Interviewer: The target is the putative type II restriction enzyme MjaVIP from Methanocaldococcus jannaschii, and the binder is an 83-residue minibinder.

Target sequence: MLHFGGFIMEINHISKILEKEREEYIRNKVEEYLKQGFSKDDAVNKANQSWRTYIGHRIQDVIYNLLKKFLKDSGLKVTTDKALNNRNLPEELDKVKRLIAINYGEYLFLPDADVIVYKVENNDIKIIAIISVKNSFRERRFETTYWKLKLKESPVTSHIKVFLATPDKDNEISYKCPNGKPKKMRIILEYELDGIYFLKEDFEETEKAKHFGKIVEDIIEISKKL

Starting design: SDREKIAEQVIEFAEYLIRVAEEFLEQGKPKFAIQWLEFAVRLLQSALTLARKNNLDELAERIEKLIERAKELIERAEKIKES

The two are predicted to dock like this:
Amino acid sequence: MLHFGGFIMEINHISKILEKEREEYIRNKVEEYLKQGFSKDDAVNKANQSWRTYIGHRIQDVIYNLLKKFLKDSGLKVTTDKALNNRNLPEELDKVKRLIAINYGEYLFLPDADVIVYKVENNDIKIIAIISVKNSFRERRFETTYWKLKLKESPVTSHIKVFLATPDKDNEISYKCPNGKPKKMRIILEYELDGIYFLKEDFEETEKAKHFGKIVEDIIEISKKL
Amino acid sequence: SDREKIAEQVIEFAEYLIRVAEEFLEQGKPKFAIQWLEFAVRLLQSALTLARKNNLDELAERIEKLIERAKELIERAEKIKES
């Protein structure tokens, strides 16, 4: 029996590492914005917004690297929405992009899919899963569920699993209300998405709501069924 | 073997963590570098225990060398932080 799940579970603590960066990051950014001529209040607001962008990108990069390293021996490939937005895409990535994109007339939009897992079989590409990374739920709370619903509208994308990865630092979806009822946001996200993976130890576990360290096993298992 | 594959995956992920720490050192942020390096060392120490238990001598040696490198980088970062 593999104890590797214990090693992977340690990555649940990446948010603790990033949190230790917050204070110095914000201090440095406030100083930078003040030098650019912003007021103190504006500099603080911009620094906090910059931090939210930074931590989201850092978590996404960790997730991308983890999945890329741990999935490659299972014949699975990993890319990102940022990579798919490049103008000079290799043919393989161009196919991935077209398989998940939503057409709005003259425009082609990618779902909120920070990390995309796919496989190549007999020159065919099959998208396995997309992972959306959310640090908080103050803005765009249900964007990920919207994209799941859009993907379900087409037979070519309806099989794609849509996962949410989150530290949920402010406990917006981690626990039930004091009266024992689940929070409305948690109910909707858990119902609509294929899984919620928490980058922390303490939260209400369910069949769909798991520690982030489980995501590798789950993706491999799903890929075998497709 | 499955345990050999997993040890190699941990090694590759730890190398990524070390590269992140090296970037922080280049940016003059040794305090951040140390935290990422300590995380990498913790993962590598767990992988070393697994490798030794399963008599994966070549992997254990690779892991030991990576731990040594990470600790040398921590020492370097500590000197930068203190200067």

How does this design sit?

Designer: Two binder helices lie against a mostly helical surface. On the first, Ile6, Val10, Phe13 and Tyr16 cover a strip including target Leu2, Phe7, Val62 and Phe70. On the second, Phe32, Trp36 and Phe39 follow the target helix from Glu10 to Glu24. All structures and effects are computed, not measured, with each outcome resting on a prediction model's interface score.

Interviewer: What does I6F do in the first trial?

Designer: Computed binding goes down sharply. Binder Ile6 rests against target Leu2 and Phe4, but with phenylalanine the model cannot place the binder reliably. The ring may be too bulky there.

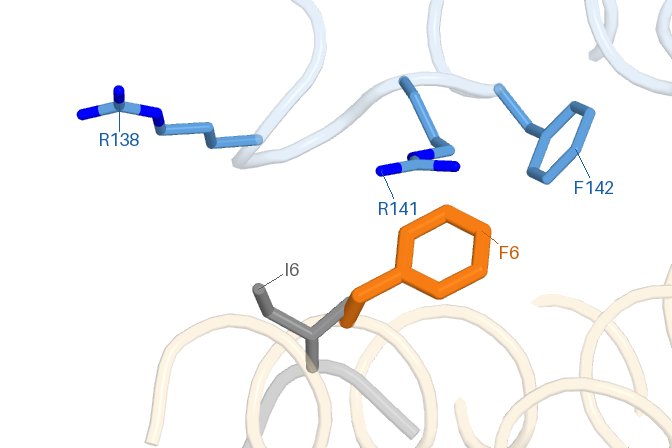
I6F near target Arg138, Arg141 and Phe142, with the old binder laid onto the new pose, the old side chain gray, the new one orange and target residues blue. Dashes in these pictures mark polar contacts in a single prediction; the description keeps to bonds found in a majority of the models.

Interviewer: And the smaller side chain of I6V?

Designer: Predicted binding is about level. Valine touches target His3 in place of Leu2 and Phe4, apparently an even trade. The starting design remains the parent sequence.

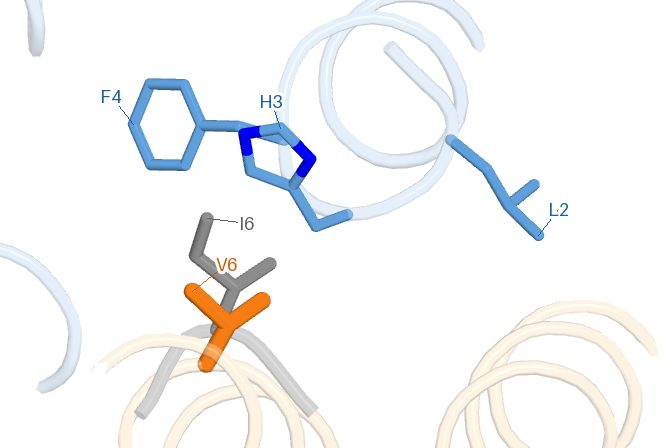
I6V with target Leu2, His3 and Phe4.

Interviewer: What about I6L?

Designer: It is slightly superior by the score and becomes the parent sequence. Leucine keeps target Leu2 and Phe4 and also reaches Phe70, so its different branching may suit this hydrophobic patch.

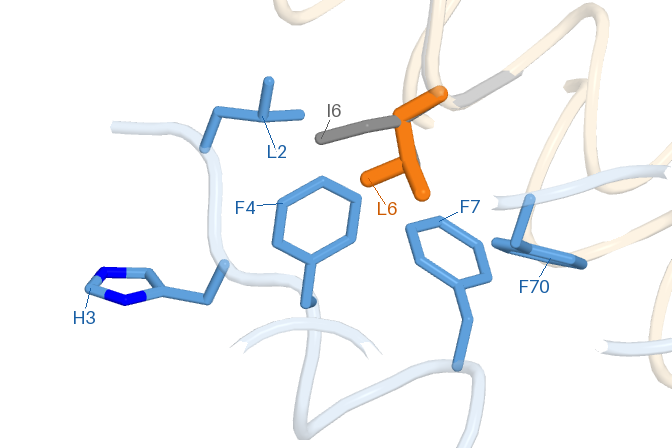
I6L with target Leu2, Phe4 and Phe70.

Interviewer: On the second helix, how does W36Y fare?

Designer: It is a far poorer predicted binder. Binder Trp36 lies against target Ile14, Leu18, Arg58 and Val62 and hydrogen-bonds to Glu21. Tyrosine yields no dependable placement, perhaps because one ring cannot span both target helices.

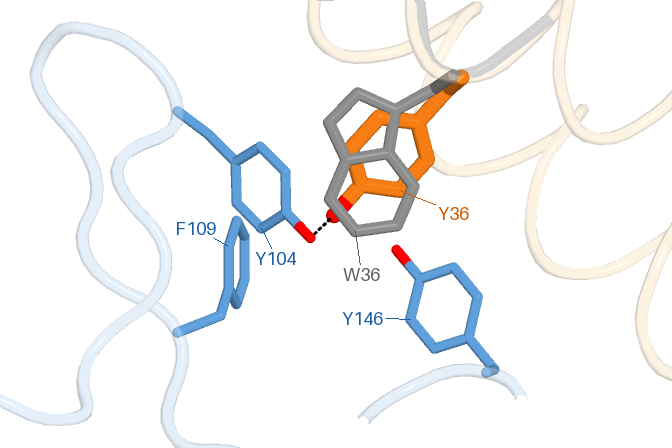
W36Y near target Tyr104, Phe109 and Tyr146, with the old binder overlaid on the new pose.

Interviewer: F13Y adds a hydroxyl. What follows?

Designer: The modelled interaction gets much weaker, and the binder's position becomes uncertain. Binder Phe13 sits among target Ile11, Val62, Asn65 and Leu66, a largely nonpolar site where burying a hydroxyl is probably costly.

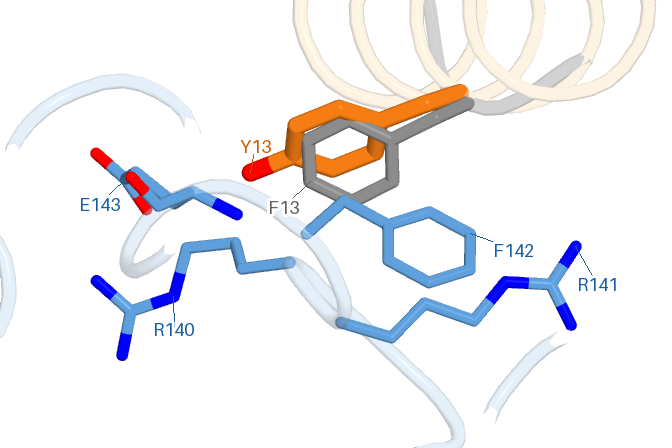
F13Y near target Arg140, Arg141 and Phe142, with the old binder overlaid on the new pose.

Interviewer: What happens with F32W?

Designer: It is far inferior by the score. Binder Phe32 lies along target Glu21 and Glu24, whereas the tryptophan variant has no trustworthy arrangement. The larger ring may not fit.

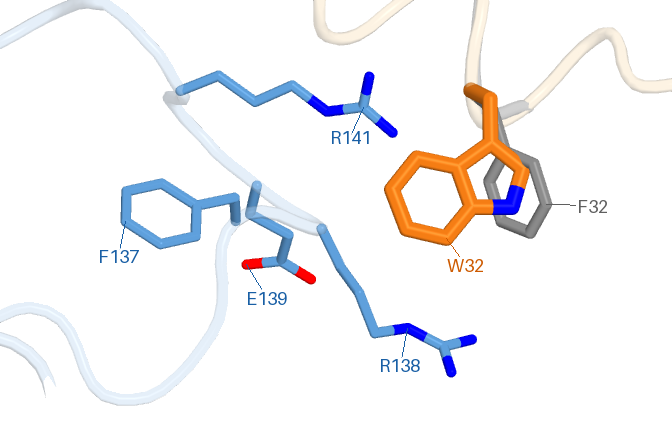
F32W near target Phe137, Arg138 and Glu139, with the old binder overlaid on the new pose.

Interviewer: How do F24Y and Q35E do together?

Designer: This variant is predicted to bind more tightly, and both changes enter the parent sequence. Binder Tyr24 keeps the ring's contact with target Glu21 and adds hydrogen bonds to Glu21, Tyr54 and Arg58. Binder Glu35 stays against target Lys20, now forming a salt bridge, while binder Trp36 loses its hydrogen bond to target Glu21. Both changes suit this charged region, but their contributions cannot be separated.

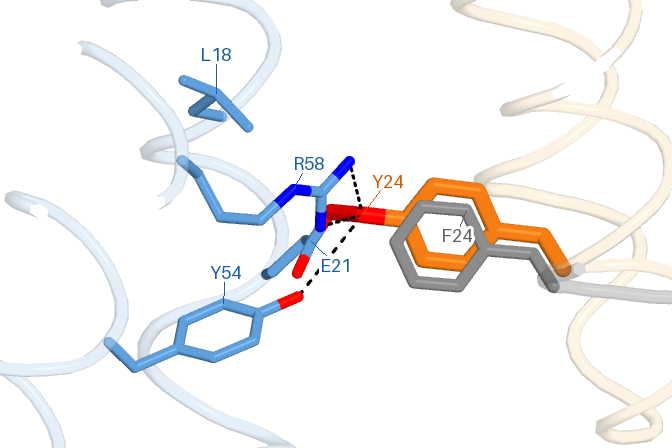
F24Y with target Glu21, Tyr54 and Arg58.

Interviewer: What comes of E35D, F39Y and A47F?

Designer: Computed binding goes down, so none is kept. The shorter binder Asp35 only grazes target Lys20, losing the salt bridge. Binder Tyr39 hydrogen-bonds to the backbone of target Glu10 but gives up Ile11, and binder Phe47 meets target Phe7, which alanine hardly reached. The lost bridge is a plausible cause, though this trial does not isolate it.

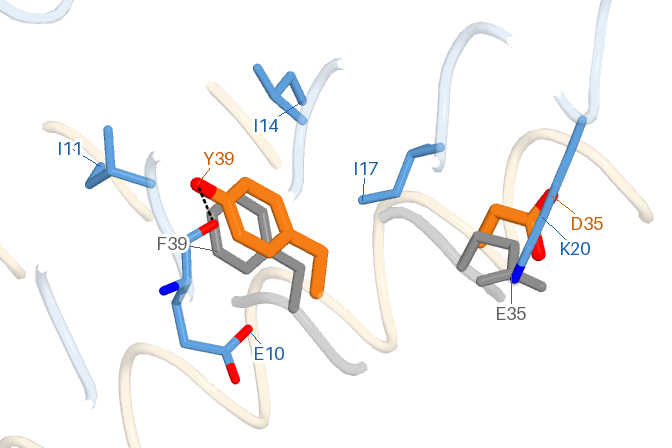
F39Y and E35D with target Glu10, Ile11, Ile17 and Lys20.

Interviewer: And Y16T, E35W and F39A?

Designer: That combination is predicted to bind far more weakly, with no reliable placement. It removes binder Tyr16's hydrogen bond to target Asp61, the charge facing target Lys20, and the ring covering target Ile11, Ile14 and Ile17. Any of these losses could matter.

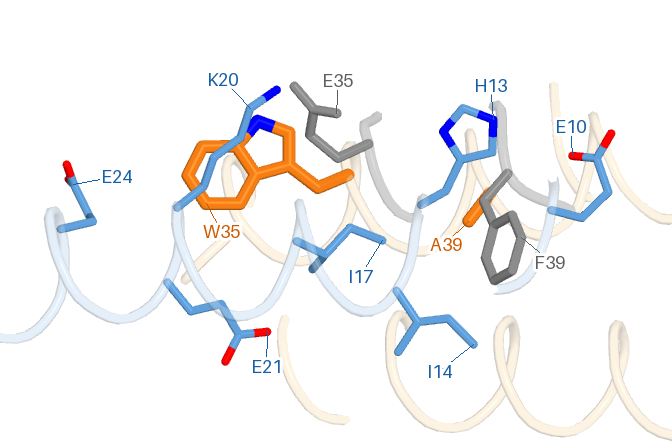
E35W and F39A with target Glu10, Ile14, Ile17 and Lys20.

Interviewer: What about Q9I, K31R, L43Y and S46L?

Designer: Computed binding is essentially unchanged, and the parent sequence stays. Binder Ile9 touches target Lys69 but forfeits glutamine's hydrogen bond to Asp73. Binder Arg31 forms a salt bridge with target Glu24 while approaching the like-charged Arg27. Binder Tyr43 hydrogen-bonds to the target backbone, and binder Leu46 extends from target Phe7 to Leu2 and Glu10. Gains and costs may cancel.

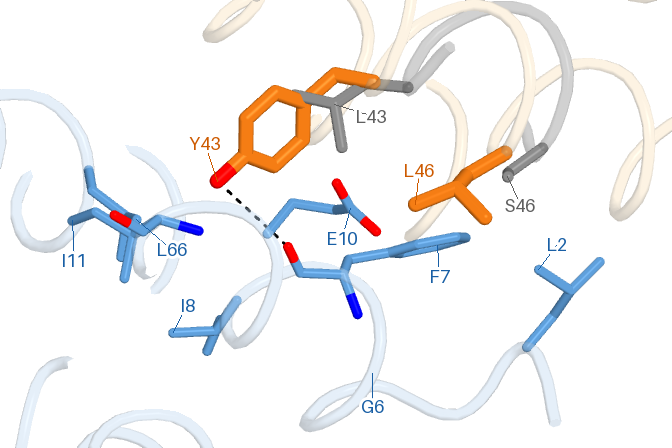
L43Y and S46L with target Leu2, Phe7, Glu10 and Ile11.

Interviewer: How does the trial of V10L, V20L, F39L and S46M turn out?

Designer: The modelled interaction gets stronger, and all four join the parent sequence. Binder Met46 covers target Gly6, Phe7 and Glu10, where serine met only Phe7. Binder Leu10 keeps target Phe7 and Phe70, and binder Leu20 still just brushes target Arg58. Binder Leu39 retains target Glu10 and Ile17 but loses Ile11 and Ile14. Fuller packing around target Phe7 may explain the gain, though no single change can be credited.

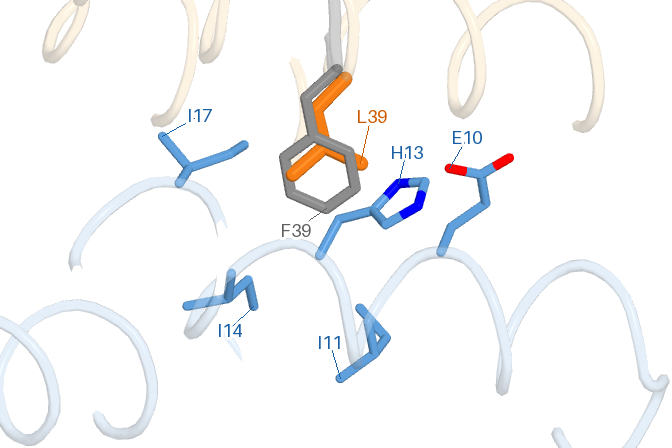
F39L with target Glu10, Ile11, Ile14 and Ile17.

Interviewer: F32R puts a positive charge near the target's glutamates. What is the result?

Designer: It is a much poorer predicted binder. Binder Phe32 rests on target Lys20, Glu21 and Glu24, but with arginine the binder adopts a different pose, pairing that residue with target Asp61. The original site seems to favor a ring against the carbon portions of those charged side chains.

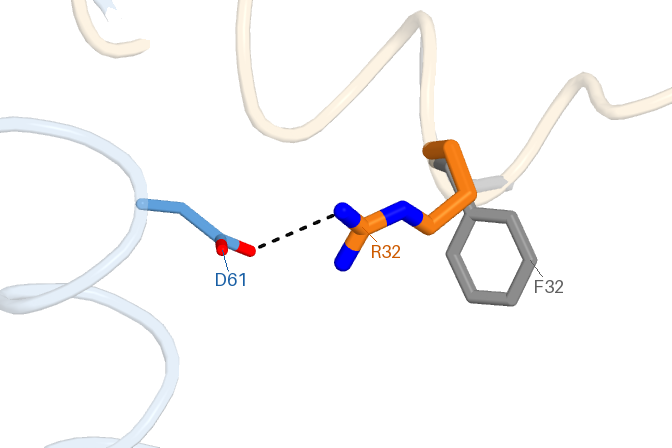
F32R with target Asp61, with the old binder overlaid on the new pose.

Interviewer: And F32A?

Designer: Computed binding goes down steeply, and the model finds no convincing pose. Alanine presumably leaves the ring's space unfilled. Taken with tryptophan and arginine, this suggests that both size and chemistry matter here.

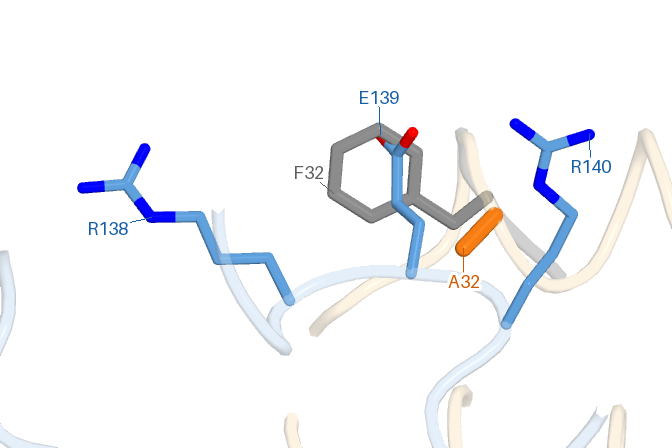
F32A near target Arg138, Glu139 and Arg140, with the old binder overlaid on the new pose.

Interviewer: What do E12A and F13V do?

Designer: The modelled interaction gets far weaker, so neither is kept. Binder Ala12 still touches target Lys69 but loses the salt bridge to Lys72. Binder Val13 keeps target Leu66, Lys69 and Phe70 but falls short of Val62 and Asn65. Lost charge, lost packing or both could be responsible.

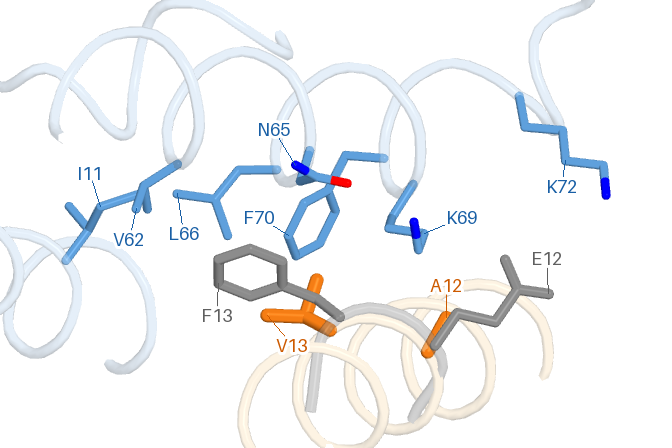
F13V and E12A with target Val62, Asn65, Lys69 and Lys72.

Interviewer: Which design ranks highest overall?

Designer: The one carrying I6L, V10L, V20L, F24Y, Q35E, F39L and S46M. It is a far better predicted binder than the start, with a confidently modelled interface.

Final design: SDREKLAEQLIEFAEYLIRLAEEYLEQGKPKFAIEWLELAVRLLQMALTLARKNNLDELAERIEKLIERAKELIERAEKIKES

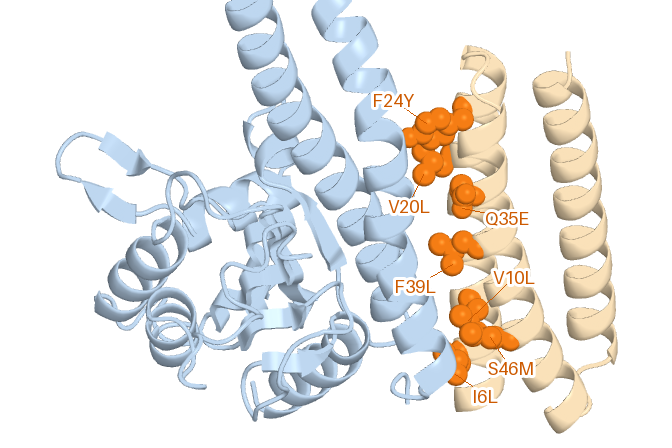
The final complex, with the target pale blue, the binder pale orange and side chains that differ from the start as orange spheres.

Interviewer: What does this target want from a binder?

Designer: The predictions favor three aromatic binder anchors: Phe13 against target Val62 and Leu66, Phe32 along target Lys20, Glu21 and Glu24, and Trp36 over target Ile14, Ile17 and Leu18. Even the aromatic substitutes tried at these positions sharply lower computed binding.

Around them, the predictions favor aliphatic side chains at binder positions 6, 10, 39 and 46, a hydrogen-bonding tyrosine at 24, and glutamates at 12 and 35 facing target Lys72 and Lys20. Apart from position 6, that evidence comes from combined changes and is less certain. They argue against phenylalanine at binder position 6, a hydroxyl on the ring at 13, a smaller ring at 36, and a bulkier, tiny or positively charged residue at 32.